Mutating a minibinder against a putative phospholipid N-methyltransferase

The starting design is a 70-residue minibinder with three helices, and it has no well-defined position on its target, a putative phospholipid N-methyltransferase from Verrucomicrobiota.

Target sequence: MHFILAGLFQHMQTGAVVPSQRFLIGKMLAPVPPDYQGRVVELGAGCGPLTLRLASKCPAARVLACEINPVLARDLRSHIKARGLGERVEVVSQPAQRLLSRLGRAEVEPVDFIISGIPLANLGGEKARALIGTISRTLTRGGMYIQFQHSLLDRKRIHSVFPKLRTVPAFLNFPPAFVYYAQH

Starting design: MKEIEELEKKGKKEIKAAKSLDEVLKYSQKYIKILKEGAEKYKDDPEKYKAFMKAMIAIDDEAEKAFNKF

Predicted complex (target, then binder):
């Protein structure tokens, strides 16, 4: 909380109106403790703004970032290499569903956090439901699914799978967003 | 500055009293719109800009509490 406020006010000095992306990322990462040492899976990493902030916030965490667009995945790998993060941050370029199915079968390491920026509205109801179900099966029992959307449309769908659901507005974000924290 | 604090207070009161998710959304967006317009208008006044940002964060926090009642 204090860090987020400080960051917002620093941008005011540079003439920025509202630091939209930082606010959203802060809300998405809030549940992950800074001293977390396990695995975090990120779905829809893009060019890595959340990926890099996560690695900075949680220096002992191992991050598996999934990005289906190979150009974006390559750019993210470059950013990871430039920051010396290659030993604990891995980028995989494949569909999220395929990655999660492999993790469930491998059972090498528990996944306590799955963070998704994949737009559920763009998947359609069947695919969105399938992805949420796979996320639920991949998480440890005490784990958390963290998702952002620009609407409340998928709230009920997430809640049908995860009995504990918090909705956190990110109205300073442009466009406005909602962050969901879902747990068993 | 006093006006911004009163706007925040009024917004939190309405959001806290909301009876549905639709009301929480309606009241939150009403006050966030006003506060965002204020922050844009006074973007070159560090003290006023900071006060608008603080008020918007407070509205977001109250909205979170209210959303999770339903």

However plausible they look, all structures and binding effects here are computed predictions, not measurements. Each round mutates the working design, meaning the best binder so far, and is judged against it.

1. A63L, in the binder's third helix, is predicted to weaken binding. Leucine adds hydrophobic bulk where alanine has only a methyl group. Neither version settles reliably on the target, so there are no contacts to explain the result, and the alanine stays.

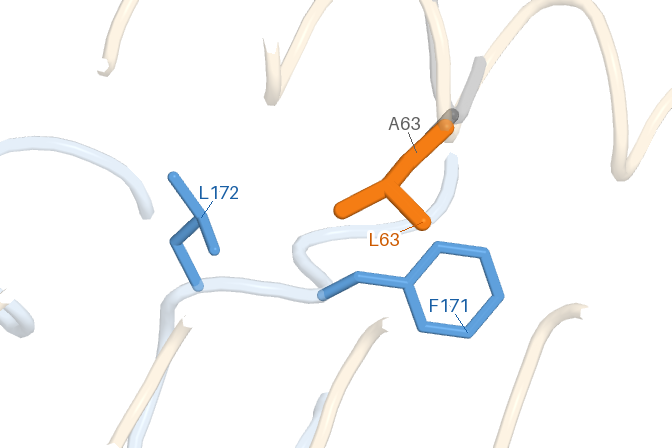
A63L near target F171 and L172, with the old side chain in gray, the new one in orange and target residues in blue. The close-ups each come from a single predicted structure, whose polar contacts are dashed; the discussion ignores those that don't recur across predictions.

2. I32W/F70Y is expected to be a weaker binder. It puts a large aromatic group in the second helix and adds a hydroxyl to the last residue of the chain. The binder's placement remains uncertain, and the two effects cannot be separated. Both mutations are dropped.

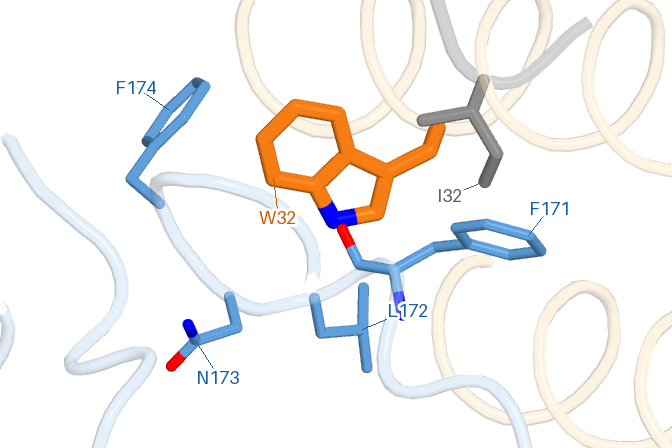
I32W with target F171, L172, N173 and F174.

3. K50Q/A63L, both in the third helix, is predicted to be damaging. Removing a positive charge at position 50 does not rescue the leucine from round 1, and still no dependable binding mode appears. What K50Q would do alone is unknown.

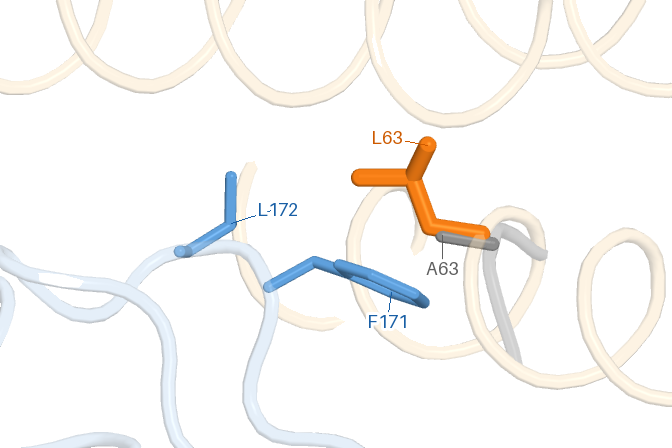
A63L beside target F171 and L172.

4. With D60P, the design is expected to be a weaker binder. Proline cannot donate a backbone hydrogen bond and may kink the third helix, and it also removes a negative charge. Either could matter, though there is no trustworthy interface to check against.

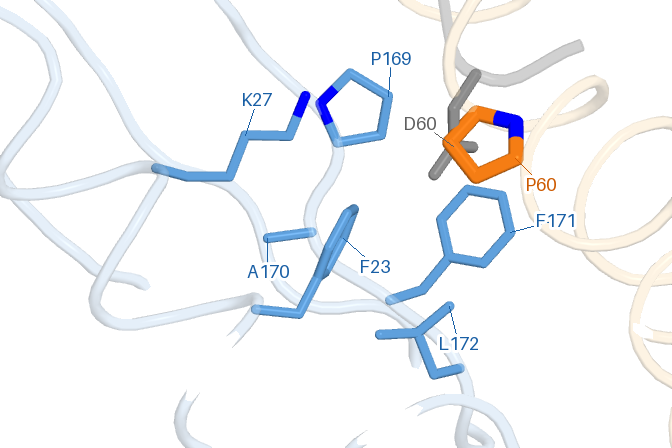
D60P with target F23, K27 and P169 through L172.

5. E40T/K43L is predicted to weaken binding. The pair removes a charge from the second helix and another from the loop that follows. The binder cannot be placed with confidence before or after, so the cause is unclear. The starting sequence remains the working design.

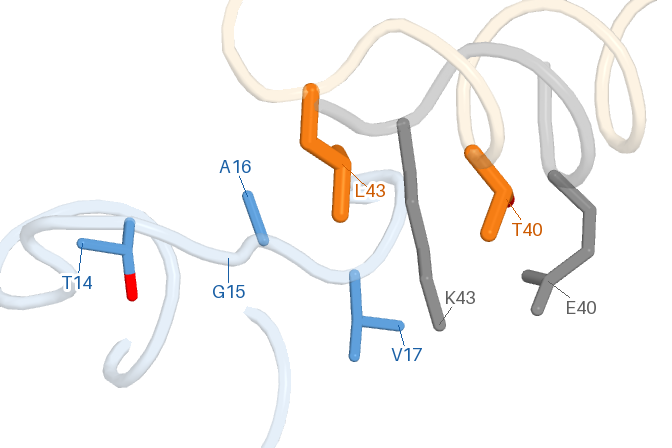
E40T and K43L with target T14, G15, A16 and V17.

6. I57M, in the third helix, is predicted to strengthen binding. The binder now takes up a defined position, although M57 itself only grazes F23 on a target helix. So light a contact hardly explains the gain. Isoleucine branches right next to the backbone, and losing that branch may help the helix form or fit. I57M enters the working design.

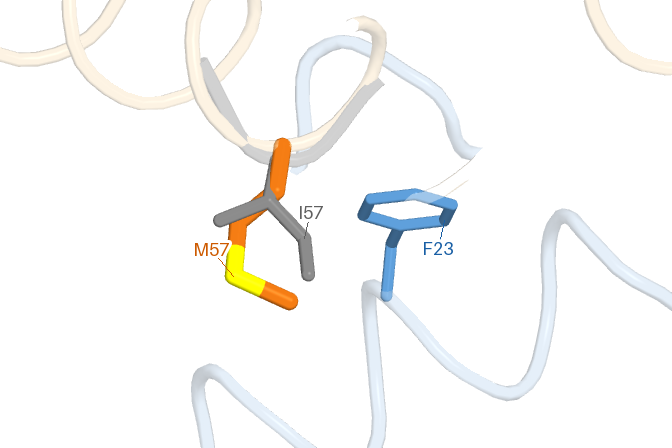
I57M next to target F23.

7. F67Y, near the end of the third helix, is predicted to be damaging. The phenylalanine rests against target strand residues T167, V168, P169 and F178, whereas the tyrosine variant has no reliable placement. The only addition is a hydroxyl, which may be costly to bury against this largely nonpolar patch. F67 stays.

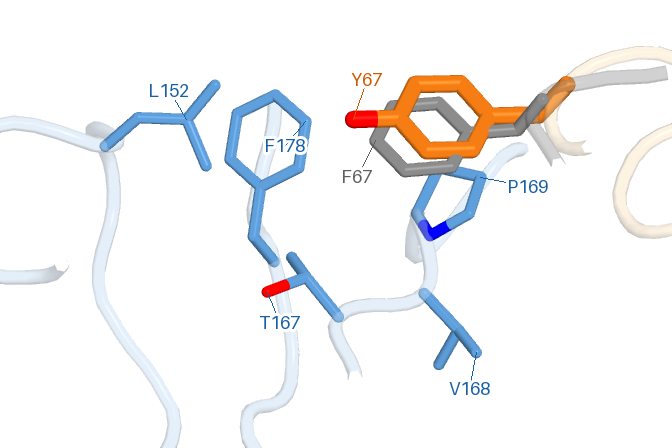
F67Y among target L152, T167, V168, P169 and F178.

8. Y27A, in the second helix, is expected to be a much weaker binder. Y27 lies against F171, an aromatic residue in a target loop, and cutting it back to alanine leaves the binding mode undefined. The ring probably helps enclose F171 and may also support the binder's own fold, so it is retained.

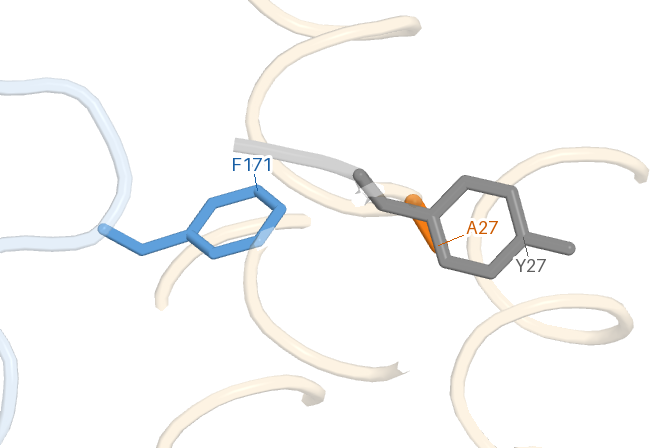
Y27A beside target F171.

9. L35F is predicted to weaken binding sharply. From the second helix, leucine fits against target P19, S20, F23 and L172. With phenylalanine there, the binder loses its defined position. Both side chains are hydrophobic, which suggests a problem of shape, with a broad, rigid ring crowding a space that suits leucine. The mutation is discarded.

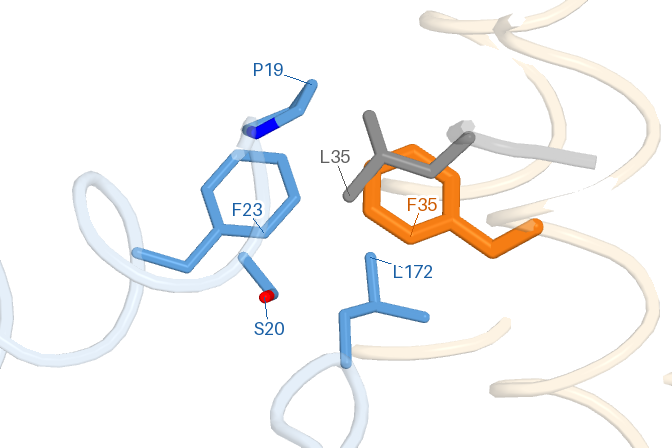
L35F with target P19, S20, F23 and L172.

10. D22S/M57A is predicted to be advantageous. Binder position 22, in the second helix, makes no lasting target contact as either residue, and A57 brushes target F23 as lightly as methionine does. Elsewhere, binder F67 loses touch with target V168. These contacts do not explain the gain, and neither mutation can take sole credit. Both are carried forward.

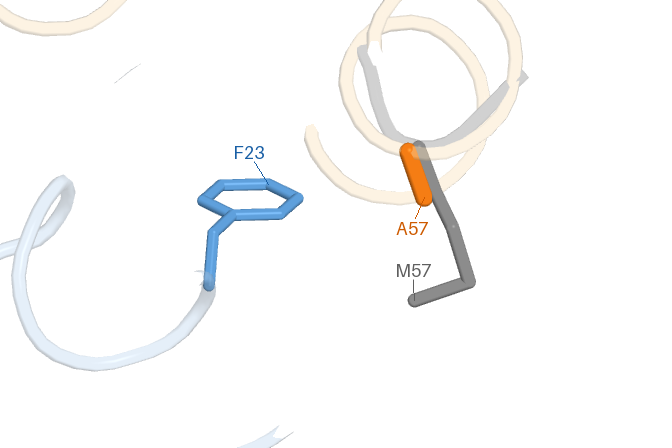
M57A next to target F23.

11. A57K is predicted to be tolerated, leaving binding about the same. The longer lysine makes fuller contact with target F23, to no evident benefit. Methionine, alanine and lysine all favor helices and lack isoleucine's early branch, which may matter more here than reaching the target. The working design keeps A57.

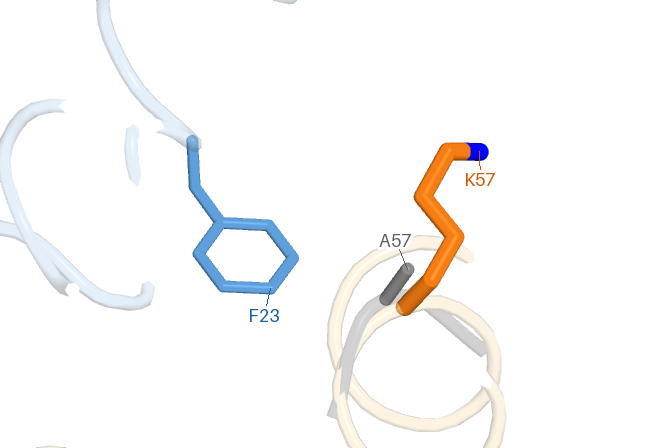
A57K alongside target F23.

12. E64Y/F67I, in the third helix, is expected to be a weaker binder. E64 forms salt bridges with target K27 and R166, which tyrosine gives up while lying along R166 through P169. I67 keeps the phenylalanine's partners, target T167, P169 and F178. The binder also shifts: its I15, V24 and Y27 leave target F171, while its L21, L25 and I32 meet target L152, F178 and F171, respectively. Lost charge pairing is a plausible cause, but the smaller residue at 67 could contribute. Neither mutation is kept.

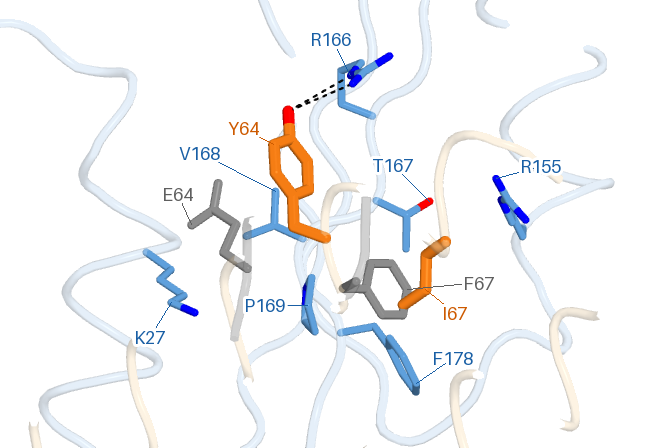
E64Y and F67I with target K27, R155, R166 through P169, and F178.

13. N68Y is predicted to be severely damaging. At the end of the third helix, asparagine only skims target T167, yet replacing it with tyrosine leaves no dependable binding mode. A light contact need not mean spare room, and the large ring may collide with the target strand. N68 remains.

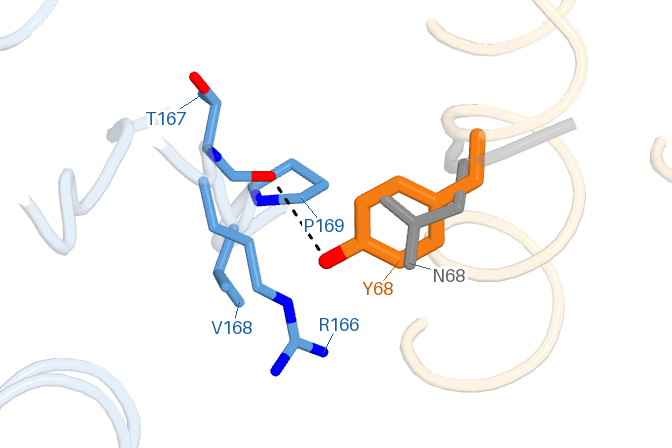
N68Y near target R166, T167, V168 and P169.

14. V24Y, in the second helix, is predicted to strengthen binding. Valine touches target F171, while tyrosine keeps that contact and extends to P169. Binder D60 also gains contact with target F23. Aromatic rings pack well against both proline and phenylalanine, so the larger residue probably covers surface that valine cannot reach. Y24 joins the working design.

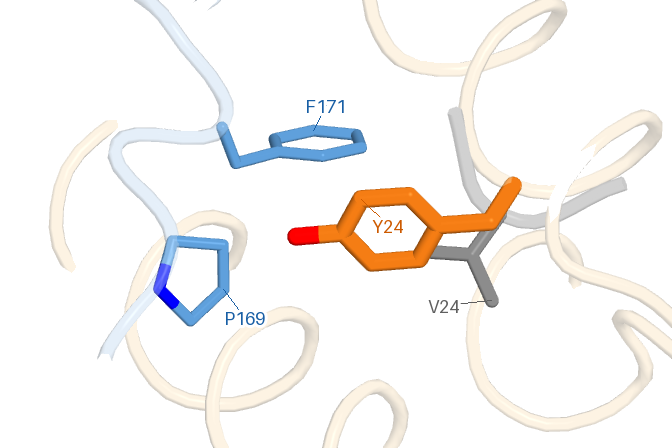
V24Y with target P169 and F171.

15. With D60E, in the third helix, the design is expected to be a stronger binder. Aspartate already forms a salt bridge with target K27 and touches F23 and L172. Glutamate keeps the bridge, lies against target F23, K27, A170 and F171, and adds hydrogen bonds to the backbone of F171 and L172. Its extra methylene seems to bring the carboxylate within reach of the loop. Although binder Y31 loses contact with target F171, E60 is adopted.

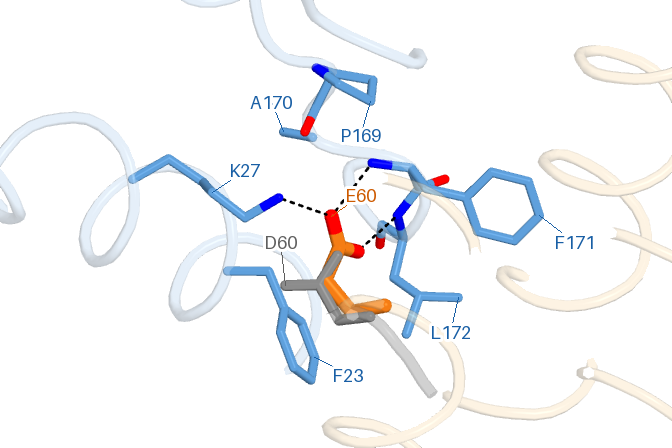
D60E among target F23, K27, P169, A170, F171 and L172.

16. I32Y/A63M is predicted to weaken binding greatly. In the working design, I32 nestles against target loop residues L172, N173, F174 and P176, and A63 sits against F171. With both enlarged, the binder can no longer be placed reliably. Crowding around the loop is a reasonable guess, though either mutation could be responsible. Both are rejected.

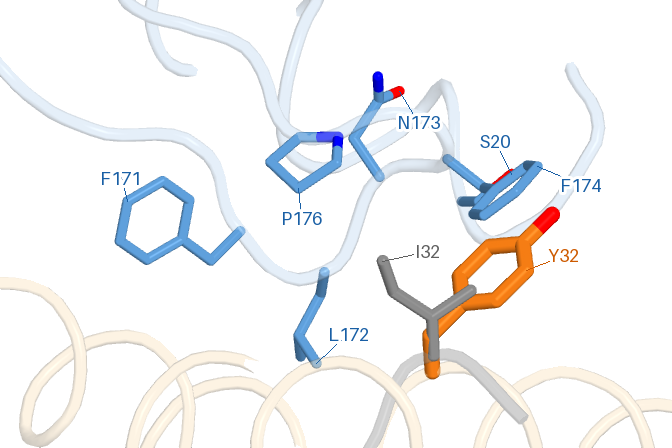
I32Y with target S20, F171 through F174, and P176.

17. S28R/A63I is expected to be a far weaker binder. S28, in the second helix, touches target F171 and hydrogen bonds to its backbone, while A63 meets the same residue from the third helix. The variant has no settled position. Arginine probably cannot reproduce serine's close hydrogen bond, and isoleucine may take space that F171 needs, but their effects are not separated. The small residues stay.

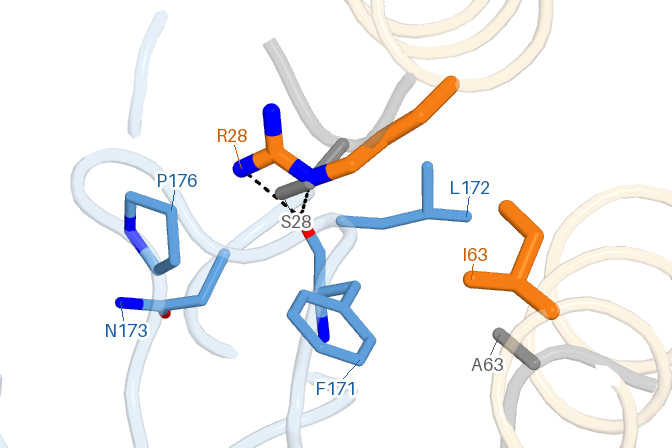
S28R and A63I with target F171, L172, N173 and P176.

18. S20N, in the loop between the binder's first and second helices, is predicted to be damaging. Neither residue holds a steady contact with the target, and binder Y31 even regains contact with target F171, so the interface offers no explanation. Serine may simply be better at capping the start of the second helix. It is kept.

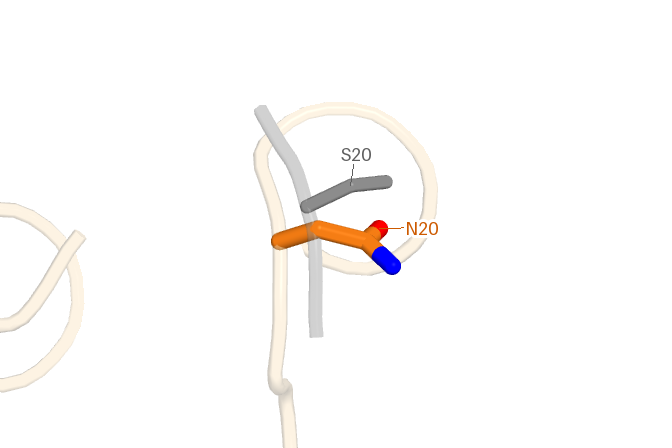
S20N on the binder, with no target residue near enough to be drawn.

The best design overall comes from round 15. It carries D22S/V24Y/I57A/D60E relative to the start, has a confidently modelled interface, and is expected to be a much stronger binder than the starting design.

Final design: MKEIEELEKKGKKEIKAAKSLSEYLKYSQKYIKILKEGAEKYKDDPEKYKAFMKAMAAIEDEAEKAFNKF

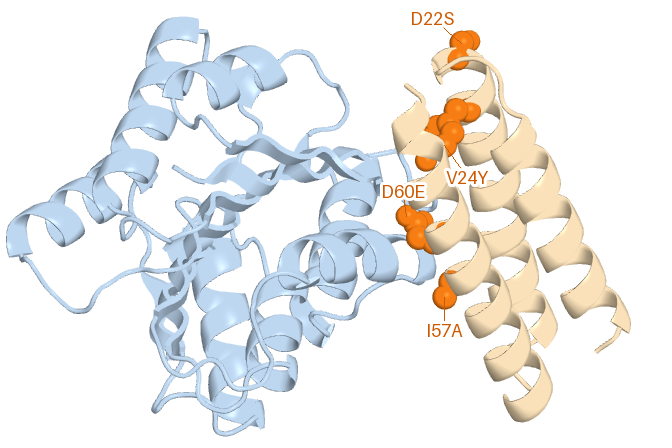
The whole final complex, with the target in pale blue, the binder in pale orange and side chains that differ from the start as orange spheres.

The predictions favor a binder that surrounds target F171 with a mix of large and small side chains. Binder I15, Y24 and Y27 supply hydrophobic and aromatic surface, and single mutations support tyrosine at both 24 and 27. Small S28 and A63 sit against the same residue, with the serine bonding to its backbone. Position 60 is best served by glutamate, long enough to pair with target K27 while hydrogen bonding to the backbone of F171 and L172.

Around that center, the modelled interface relies mostly on nonpolar side chains that fit closely. Binder L25 and I32 cover the rest of the target loop, while L35, A39 and M53 meet the helical patch formed by target P19, S20, R22 and F23. Binder F67 lays a plain aromatic ring against target T167, P169 and F178, and acidic E64 offers another partner to target K27. Position 57 accepts alanine or lysine about equally.

The predictions argue against removing the ring at 27, or placing phenylalanine at 35, proline at 60, tyrosine at 67 or 68, or asparagine at 20. Every variant that enlarges 28, 32 or 63, or removes the charge at 64, also fares worse, although among these only A63L is tested alone. Extra reach is favored at 24 and 60, where it finds new partners, while positions that already fit closely appear best left at their present size.